# Side-chain substitutions in an antibody Fv directed at a SelT/SelW/SelH family protein

The binder covers a largely helical surface of a SelT/SelW/SelH family protein from an unclassified Psychrilyobacter. Two helices and an adjoining loop present a mixture of charged side chains, leucines and threonines. All structures and effects described here come from computational models, and none has been checked by experiment.

Target sequence: MKPVLSIEFCISCGYEKRALTLMETFVRLYKNDVSSFNLIPSSGGAFEIKFEDLLIFSKRSEDRFPITEELLRTLDEKIRDKK

Starting Fv: VH: EVQLVQSGPELKKPGASVKVSCKASGYNFTSSGMNWVRQAPGQGLEWMGWISGDTGRPTYADDFKGRFVFSLDTSVSTAYLQISSLKAEDTAVYYCERLKGGDNWGQGTLVTVSS VL: DIQVTQSPSSLSASVGDRVTITCITSTDILNLVNWYQQKPGKVPKLLISGLFWQMPGVPSRFSGSGSGTDFTLTISSLQPEDVATYYCLQVRRYLSTFGQGTKVEIK

Predicted complex (target, then binder):
């Protein structure tokens, strides 16, 4: 079964543009590798990225936004390792 | 505070080998990959490849497949670049770079290859 | 490998001028472009990540734009401290490629 890729983001913080932009990149790159792409409205300054059950980036932990290419390299490895 | 401290300059003859170290501190070393970038004197930046912090798997740009080897020693939070069969055109500053949470560059290591 | 062509190779402009630097890629890179600044004798510094996201501490006069295969770094009002060489980096997938660089000088 192909994995799920999700972005949990703080809606009240105004992070929707960042989340939508990142999700566009995810869809364009991973549409054949992922079963679904989830955008999850949240609160508390969240910007949390999961691949299946694995938290691959946490703004709550890191207190910053991710750098997109670092995420993509991590995701490419996780997808490759699942095959 | 994230720091990347590279080994000192090297002067080598053609045909020799060199190993550049890049010691990381201020973050969980295996949580981020490490890029290697070279800059020949007076020239632009060249992306050489990167190594995964999680798996230790390297990826090389086409021009750097063969004589260039990336490695990690997680016990001392250090990334390495080894260059074998050195040529004069390998003369350059070699940078390590981390791209997680910000832009962190090592100070660069000048490798000079001269007969 | 994805080819990246940066133009111009050098430029000279006056303080306050609007400066544009262009990168063109051989294939669509899904807006995955970074812009770097390297001042003489210094290590490179990431200015703009992922097309238009300024890094913390980068002056607002620096902006990125573009789509598809055409990307632009704009300095809206050139300042003396902006004398540097600027590089774009395509970051699509596993392999990255720097542009050749653009040297910016003050007249």
């Amino acid at each position: 079964m192909k994995p799920v890729l999700s972005i949990e983001f703080c809606i009240s913080c105004g992070y929707e543009k960042r989340a939508l932009t990142l999700m566009e990149t995810f869809v364009r790159l991973y549409k054949n590798d992922v079963s679904s792409f989830n955008l999850i409205p949240s609160s508390g300054g969240a910007f949390e990225i999961k691949f299946e059950d694995l938290l691959i980036f946490s703004k709550r932990s890191e207190d910053r936004f991710p750098i997109t290419e670092e995420l993509l390299r991590t995701l490419d490895e996780k997808i490759r390792d699942k095959k | 505070e994230v720091q990347l401290v590279q080994s000192g300059p090297e002067l080598k003859k053609p045909g020799a080998s060199v190993k550049v170290s890049c010691k990381a501190s201020g973050y969980n070393f295996t949580s981020s990959g490490m890029n290697w970038v070279r800059q020949a004197p007076g020239q632009g930046l060249e992306w050489m490849g990167w190594i995964s912090g999680d798996t230790g798997r390297p990826t090389y740009a086409d021009d750097f497949k063969g004589r260039f080897v990336f490695s990690l020693d997680t016990s001392v939070s250090t990334a390495y670049l080894q260059i074998s069969s050195l040529k004069a055109e390998d003369t350059a500053v070699y940078y390590c770079e981390r791209l997680k949470g910000g832009d962190n560059w090592g100070q660069g290591t000048l490798v000079t290859v001269s007969s | 490998d994805i080819q990246v062509t940066q133009s111009p190779s050098s430029l000279s402009a006056s303080v306050g001028d609007r400066v544009t630097i262009t990168c063109i890629t051989s294939t669509d890179i899904l807006n995955l472009v970074n812009w770097y600044q390297q001042k003489p004798g210094k290590v490179p510094k990431l200015l703009i990540s992922g097309l238009f996201w300024q890094m913390p501490g980068v002056p607002s006069r620096f902006s990125g734009s573009g789509s598809g295969t055409d990307f632009t770094l704009t300095i809206s009002s050139l300042q003396p401290e902006d004398v540097a060489t600027y590089y774009c980096l395509q970051v699509r997938r596993y392999l990255s490629t720097f542009g050749q660089g653009t040297k910016v000088e003050i007249k």

Numbering is sequential along each chain and follows no antibody scheme. Each mutant is compared with the template, meaning the best design up to that point.

## 1. Heavy-chain N35S

Heavy-chain N35S leaves predicted affinity essentially unchanged. The CDR-H1 asparagine hydrogen-bonds to target R73, whereas the shorter serine makes no stable contact, suggesting that this bond contributes little. The starting design remains the template.

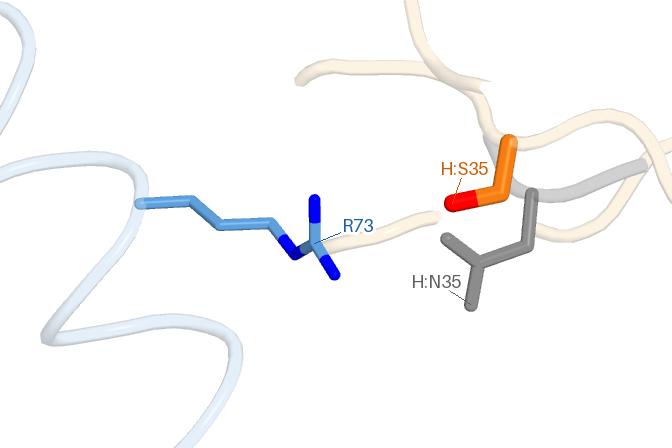
Heavy-chain N35S beside target R73, with the old side chain in gray, the new one in orange and target residues in blue, as in all close-ups. Dashes in these pictures mark polar contacts in a single prediction; a bond that most other predictions lack is treated as absent in the text.

## 2. Heavy-chain S52N/L99I/K100A and light-chain R93K

With heavy-chain S52N/L99I/K100A and light-chain R93K, predicted affinity increases. Heavy-chain N52 keeps the serine's hydrogen bond to target E77 and adds packing against it, while I99 extends the leucine's contact with target E69 to E70. Heavy-chain A100 gives up the lysine's packing and backbone hydrogen bond with target E70. Light-chain K93 loses the arginine's links to target D76 and the L29 backbone.

Elsewhere, light-chain L51 settles against target T21, L22 and T68. Better packing may outweigh the lost polar contacts, but no single substitution can be credited. All four are carried forward.

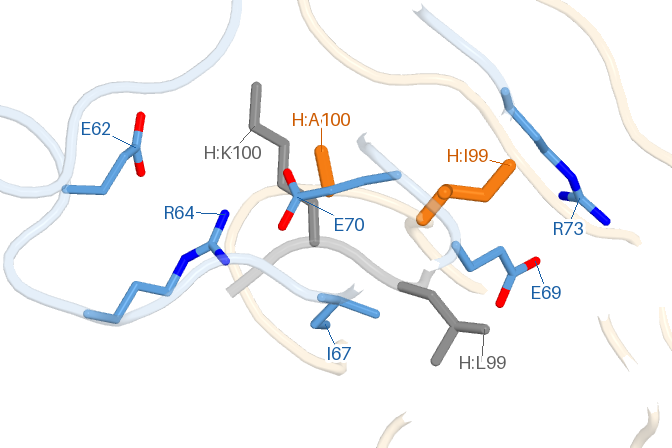
Heavy-chain L99I/K100A with target E62, R64, I67, E69, E70 and R73.

## 3. Heavy-chain G102N

Predicted affinity increases with heavy-chain G102N, which joins the template. The CDR-H3 glycine only grazes target R64 and I67, and the asparagine has no persistent contact, so direct interactions do not explain the gain. A shift in the loop or pose may be responsible: heavy-chain R98 gains a salt bridge to target E62 and light-chain S49 meets target I67, while heavy-chain N35 releases target R73.

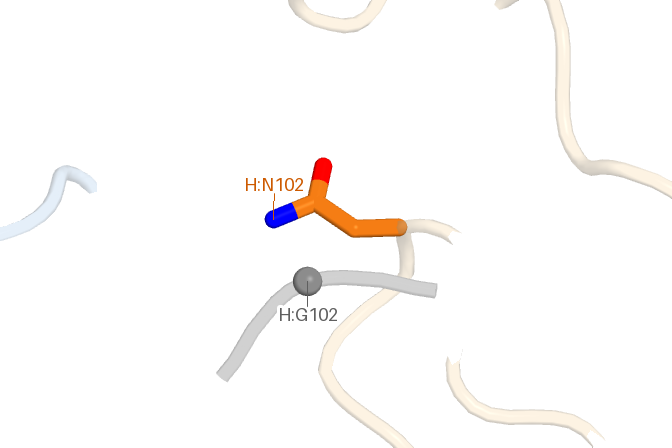
Heavy-chain G102N, with the old binder overlaid on the new pose and no target residue near enough to draw.

## 4. Light-chain D28Q/N31W/R92D/S96W

Light-chain D28Q/N31W/R92D/S96W sharply decreases predicted affinity, and the complex cannot be modelled reliably. In the template, light-chain D28 and N31 brush target R28, R92 rests on target L29, and S96 hydrogen-bonds to target R73. Two bulky tryptophans and a charge reversal may be more than this surface accommodates, although their effects cannot be separated. The template stands.

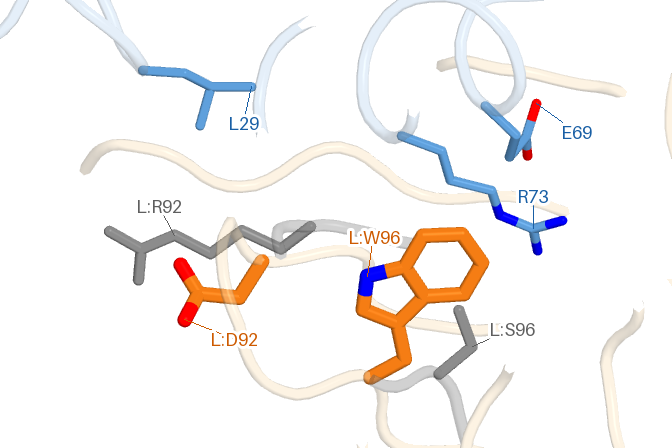
Light-chain S96W/R92D with target L29, E69 and R73.

## 5. Heavy-chain R98L

A large decrease in predicted affinity follows heavy-chain R98L, which is discarded. The CDR-H3 arginine pairs with target E62 despite lying near the like-charged R64; leucine engages neither. Heavy-chain N35 also loses a hydrogen bond to target E69, and light-chain S49 leaves target I67. The arginine may therefore support the surrounding interface as well as supply charge.

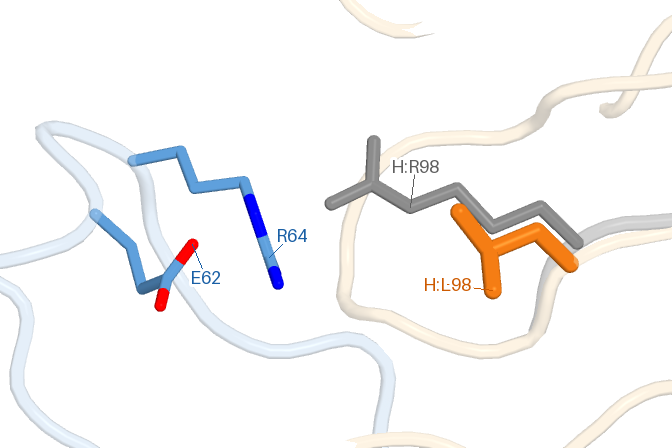
Heavy-chain R98L with target E62 and R64.

## 6. Light-chain Y94L

Light-chain Y94L decreases predicted affinity. The CDR-L3 tyrosine lies against target R80 and makes a backbone hydrogen bond with target R73. Leucine instead packs against R73 and D76, and the contact between heavy-chain W47 and target R73 disappears. An aromatic ring probably suits this arginine-rich patch better, and the template keeps it.

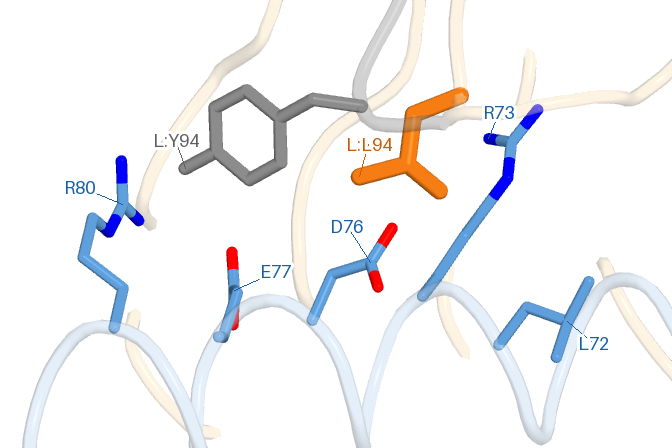
Light-chain Y94L with target L72, R73, D76, E77 and R80.

## 7. Light-chain V91I

For light-chain V91I, predicted affinity increases. The CDR-L3 valine packs against target E69, and isoleucine, one methylene larger, also reaches T68. Light-chain S49 and the G50 backbone gain hydrogen bonds to target T68, suggesting that a snugger nonpolar fit helps seat the neighboring polar groups. This mutant becomes the template.

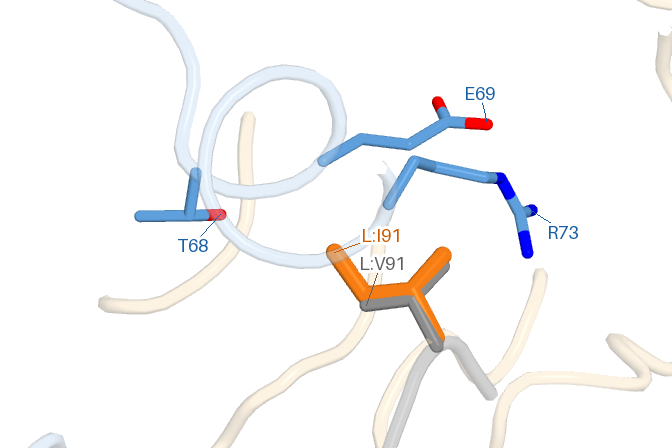
Light-chain V91I with target T68, E69 and R73.

## 8. Heavy-chain G101R

Heavy-chain G101R causes a steep decrease in predicted affinity and is not adopted. The CDR-H3 glycine hydrogen-bonds to target E70 through its backbone. Arginine loses that bond and presses against target R64, while light-chain contacts with target I67 and T68 are lost. Charge repulsion and the loss of glycine's conformational freedom are both plausible causes.

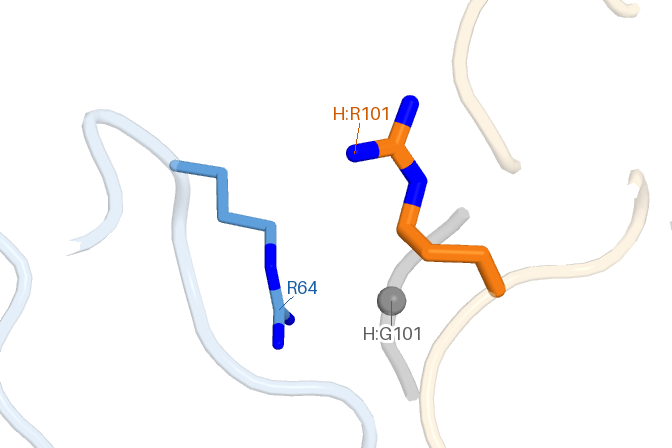
Heavy-chain G101R near target R64, with the old binder overlaid on the new pose.

## 9. Heavy-chain N35H/N52D/R98E and light-chain I91N

Combining heavy-chain N35H/N52D/R98E with light-chain I91N greatly decreases predicted affinity. Heavy-chain H35 preserves the hydrogen bond to target E69, but D52 loses its hold on target E77, perhaps because both are acidic. Heavy-chain E98 finds no partner, although it replaces a positive charge near target R64. Light-chain N91 gives up the packing against target T68 and scarcely reaches E69. Any of these losses could contribute, and the template is retained.

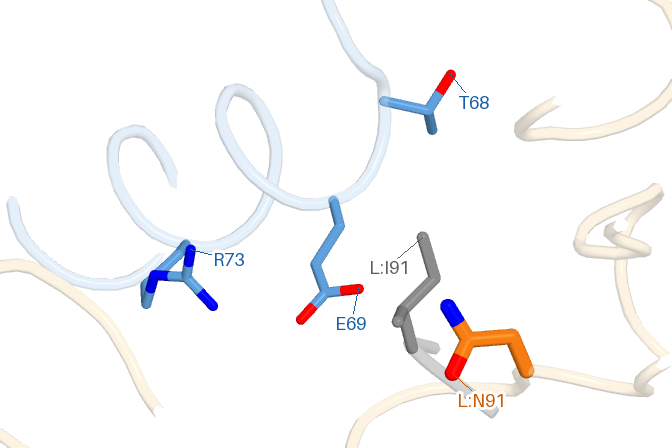
Light-chain I91N with target T68, E69 and R73.

## 10. Light-chain I91T

Predicted affinity decreases markedly with light-chain I91T. Threonine still contacts target E69 but no longer reaches T68, and heavy-chain N35 switches its hydrogen bond from target E69 to R73. Because threonine resembles the original valine in shape, the size of the loss suggests that nonpolar character matters alongside length. Isoleucine stays.

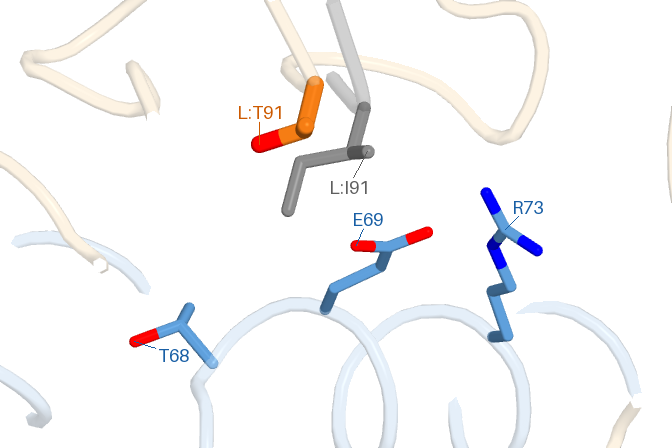
Light-chain I91T with target T68, E69 and R73.

## 11. Light-chain R92K

Light-chain R92K has no appreciable effect on predicted affinity. In the current template, this CDR-L3 arginine only skims target L29 and D76; lysine packs against L29 and preserves the charge. Either long basic side chain appears acceptable, and the template keeps arginine.

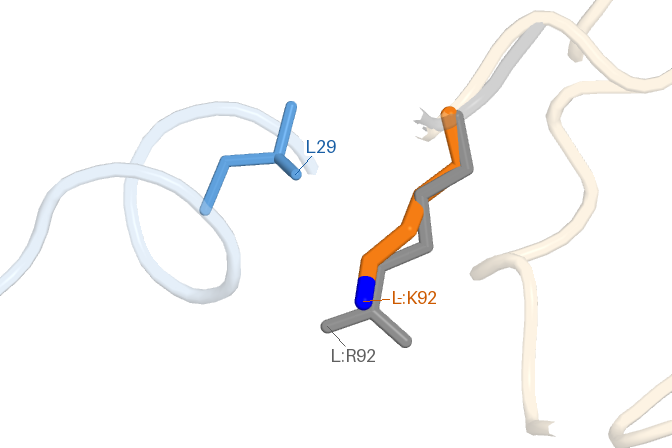
Light-chain R92K with target L29.

## 12. Heavy-chain I99N

With heavy-chain I99N, predicted affinity decreases substantially. The CDR-H3 isoleucine spans target E69, E70 and R73, whereas asparagine contacts only E69, albeit with a new hydrogen bond. Charged side chains have nonpolar stems, and covering these seems worth more here than the added bond. The substitution is dropped.

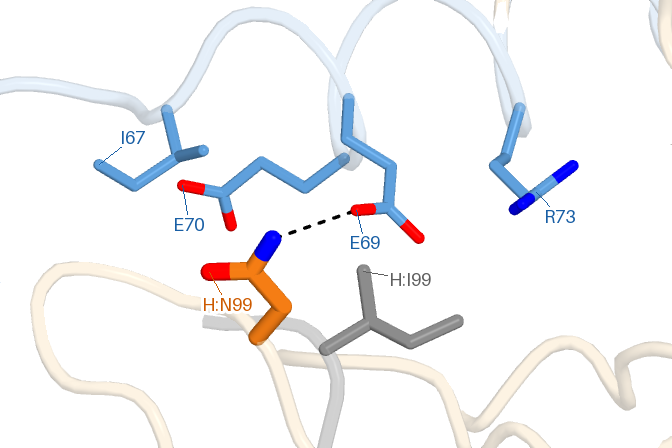
Heavy-chain I99N with target I67, E69, E70 and R73.

## 13. Heavy-chain T55H

Predicted affinity holds about level with heavy-chain T55H. The CDR-H2 threonine hardly reaches target E77, while histidine hydrogen-bonds to it and heavy-chain R57 gains a salt bridge to the same glutamate. These additions bring no clear benefit, possibly because they compete with water. The template is unchanged.

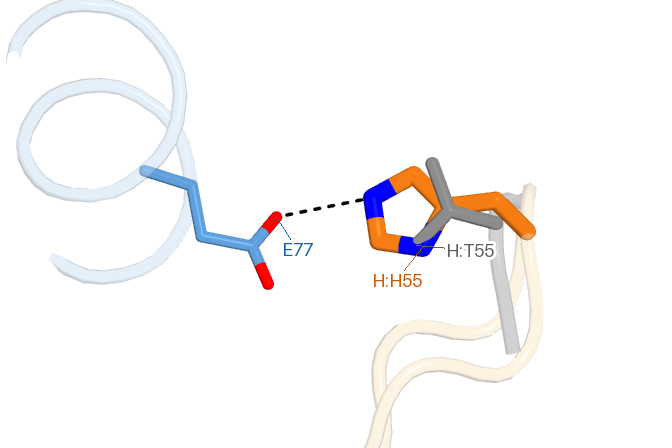
Heavy-chain T55H with target E77.

## 14. Heavy-chain N35G and light-chain L30I/L32A/K93F

Heavy-chain N35G with light-chain L30I/L32A/K93F decreases predicted affinity. Heavy-chain G35 cannot make the asparagine's hydrogen bond to target E69. Light-chain I30 maintains packing against target R28 and L29, and F93 is as marginal as the lysine it replaces. Light-chain A32 loses the leucine's contact with target T25 and most of that with L72. Thinner packing may contribute, along with lost hydrogen bonds to target T68, but no cause is isolated. None of the substitutions is kept.

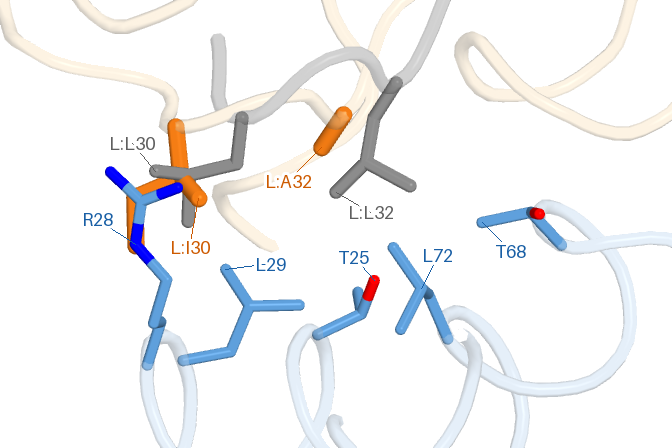
Light-chain L30I/L32A with target T25, R28, L29, T68 and L72.

## 15. Heavy-chain N35Y and light-chain L30E/G50K/S96E

For heavy-chain N35Y with light-chain L30E/G50K/S96E, predicted affinity decreases sharply, and no dependable binding geometry emerges. In the template, heavy-chain N35, the light-chain G50 backbone and light-chain S96 hydrogen-bond to target E69, T68 and R73, respectively, while light-chain L30 covers target R28 and L29. Added bulk and charge at these sites probably disrupt the fit, though the individual effects are unresolved. The template stands.

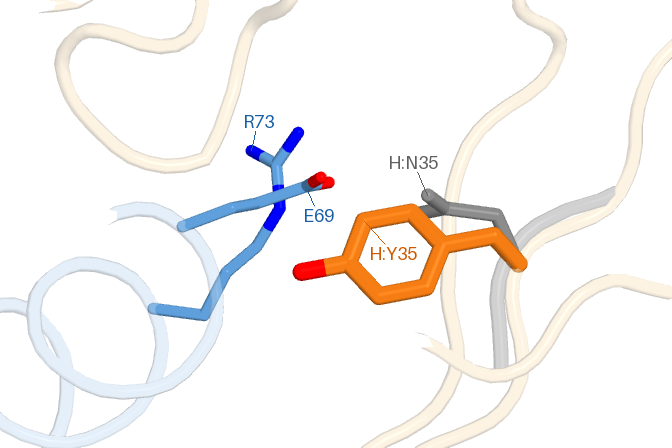
Heavy-chain N35Y with target E69 and R73, with the mutant overlaid on the template's pose.

## The resulting design and what the target favors

The best design is mutant 7, carrying heavy-chain S52N/L99I/K100A/G102N and light-chain V91I/R93K. Its interface is modelled with confidence, and its predicted affinity is much higher than that of the starting Fv.

Final Fv: VH: EVQLVQSGPELKKPGASVKVSCKASGYNFTSSGMNWVRQAPGQGLEWMGWINGDTGRPTYADDFKGRFVFSLDTSVSTAYLQISSLKAEDTAVYYCERIAGNDNWGQGTLVTVSS VL: DIQVTQSPSSLSASVGDRVTITCITSTDILNLVNWYQQKPGKVPKLLISGLFWQMPGVPSRFSGSGSGTDFTLTISSLQPEDVATYYCLQIRKYLSTFGQGTKVEIK

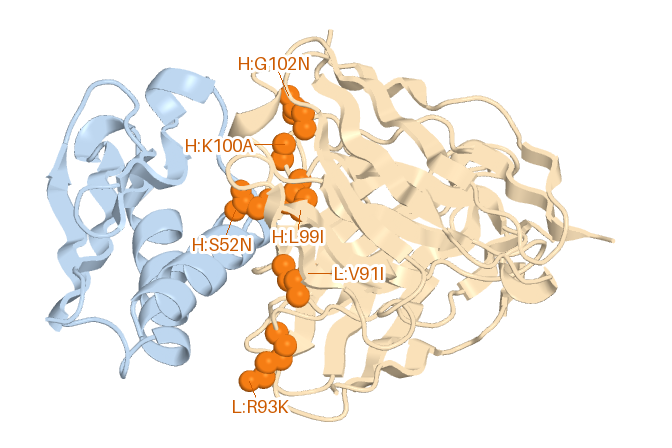
The whole final complex, with the target in pale blue, the binder in pale orange and side chains that differ from the start as orange spheres.

The predictions favor nonpolar packing over target T68, E69, E70 and R73, supplied by isoleucines at light-chain 91 and heavy-chain 99. Around this center, they favor arginine at heavy-chain 98, glycine at 101, asparagine at 102 and tyrosine at light-chain 94.

With less direct evidence, the models also support leucine at light-chain 32 against target T25 and L72, asparagine at heavy-chain 52 against target E77, and the small light-chain residues S49, G50 and S96 as hydrogen-bond partners for target T68 and R73. Serine at heavy-chain 35, histidine at heavy-chain 55 and lysine at light-chain 92 appear tolerated without benefit.

The predictions disfavor smaller polar replacements for either central isoleucine, even when a hydrogen bond is gained. They likewise weigh against an arginine at heavy-chain 101 facing target R64, and against adding several bulky or charged side chains at once to closely fitted sites.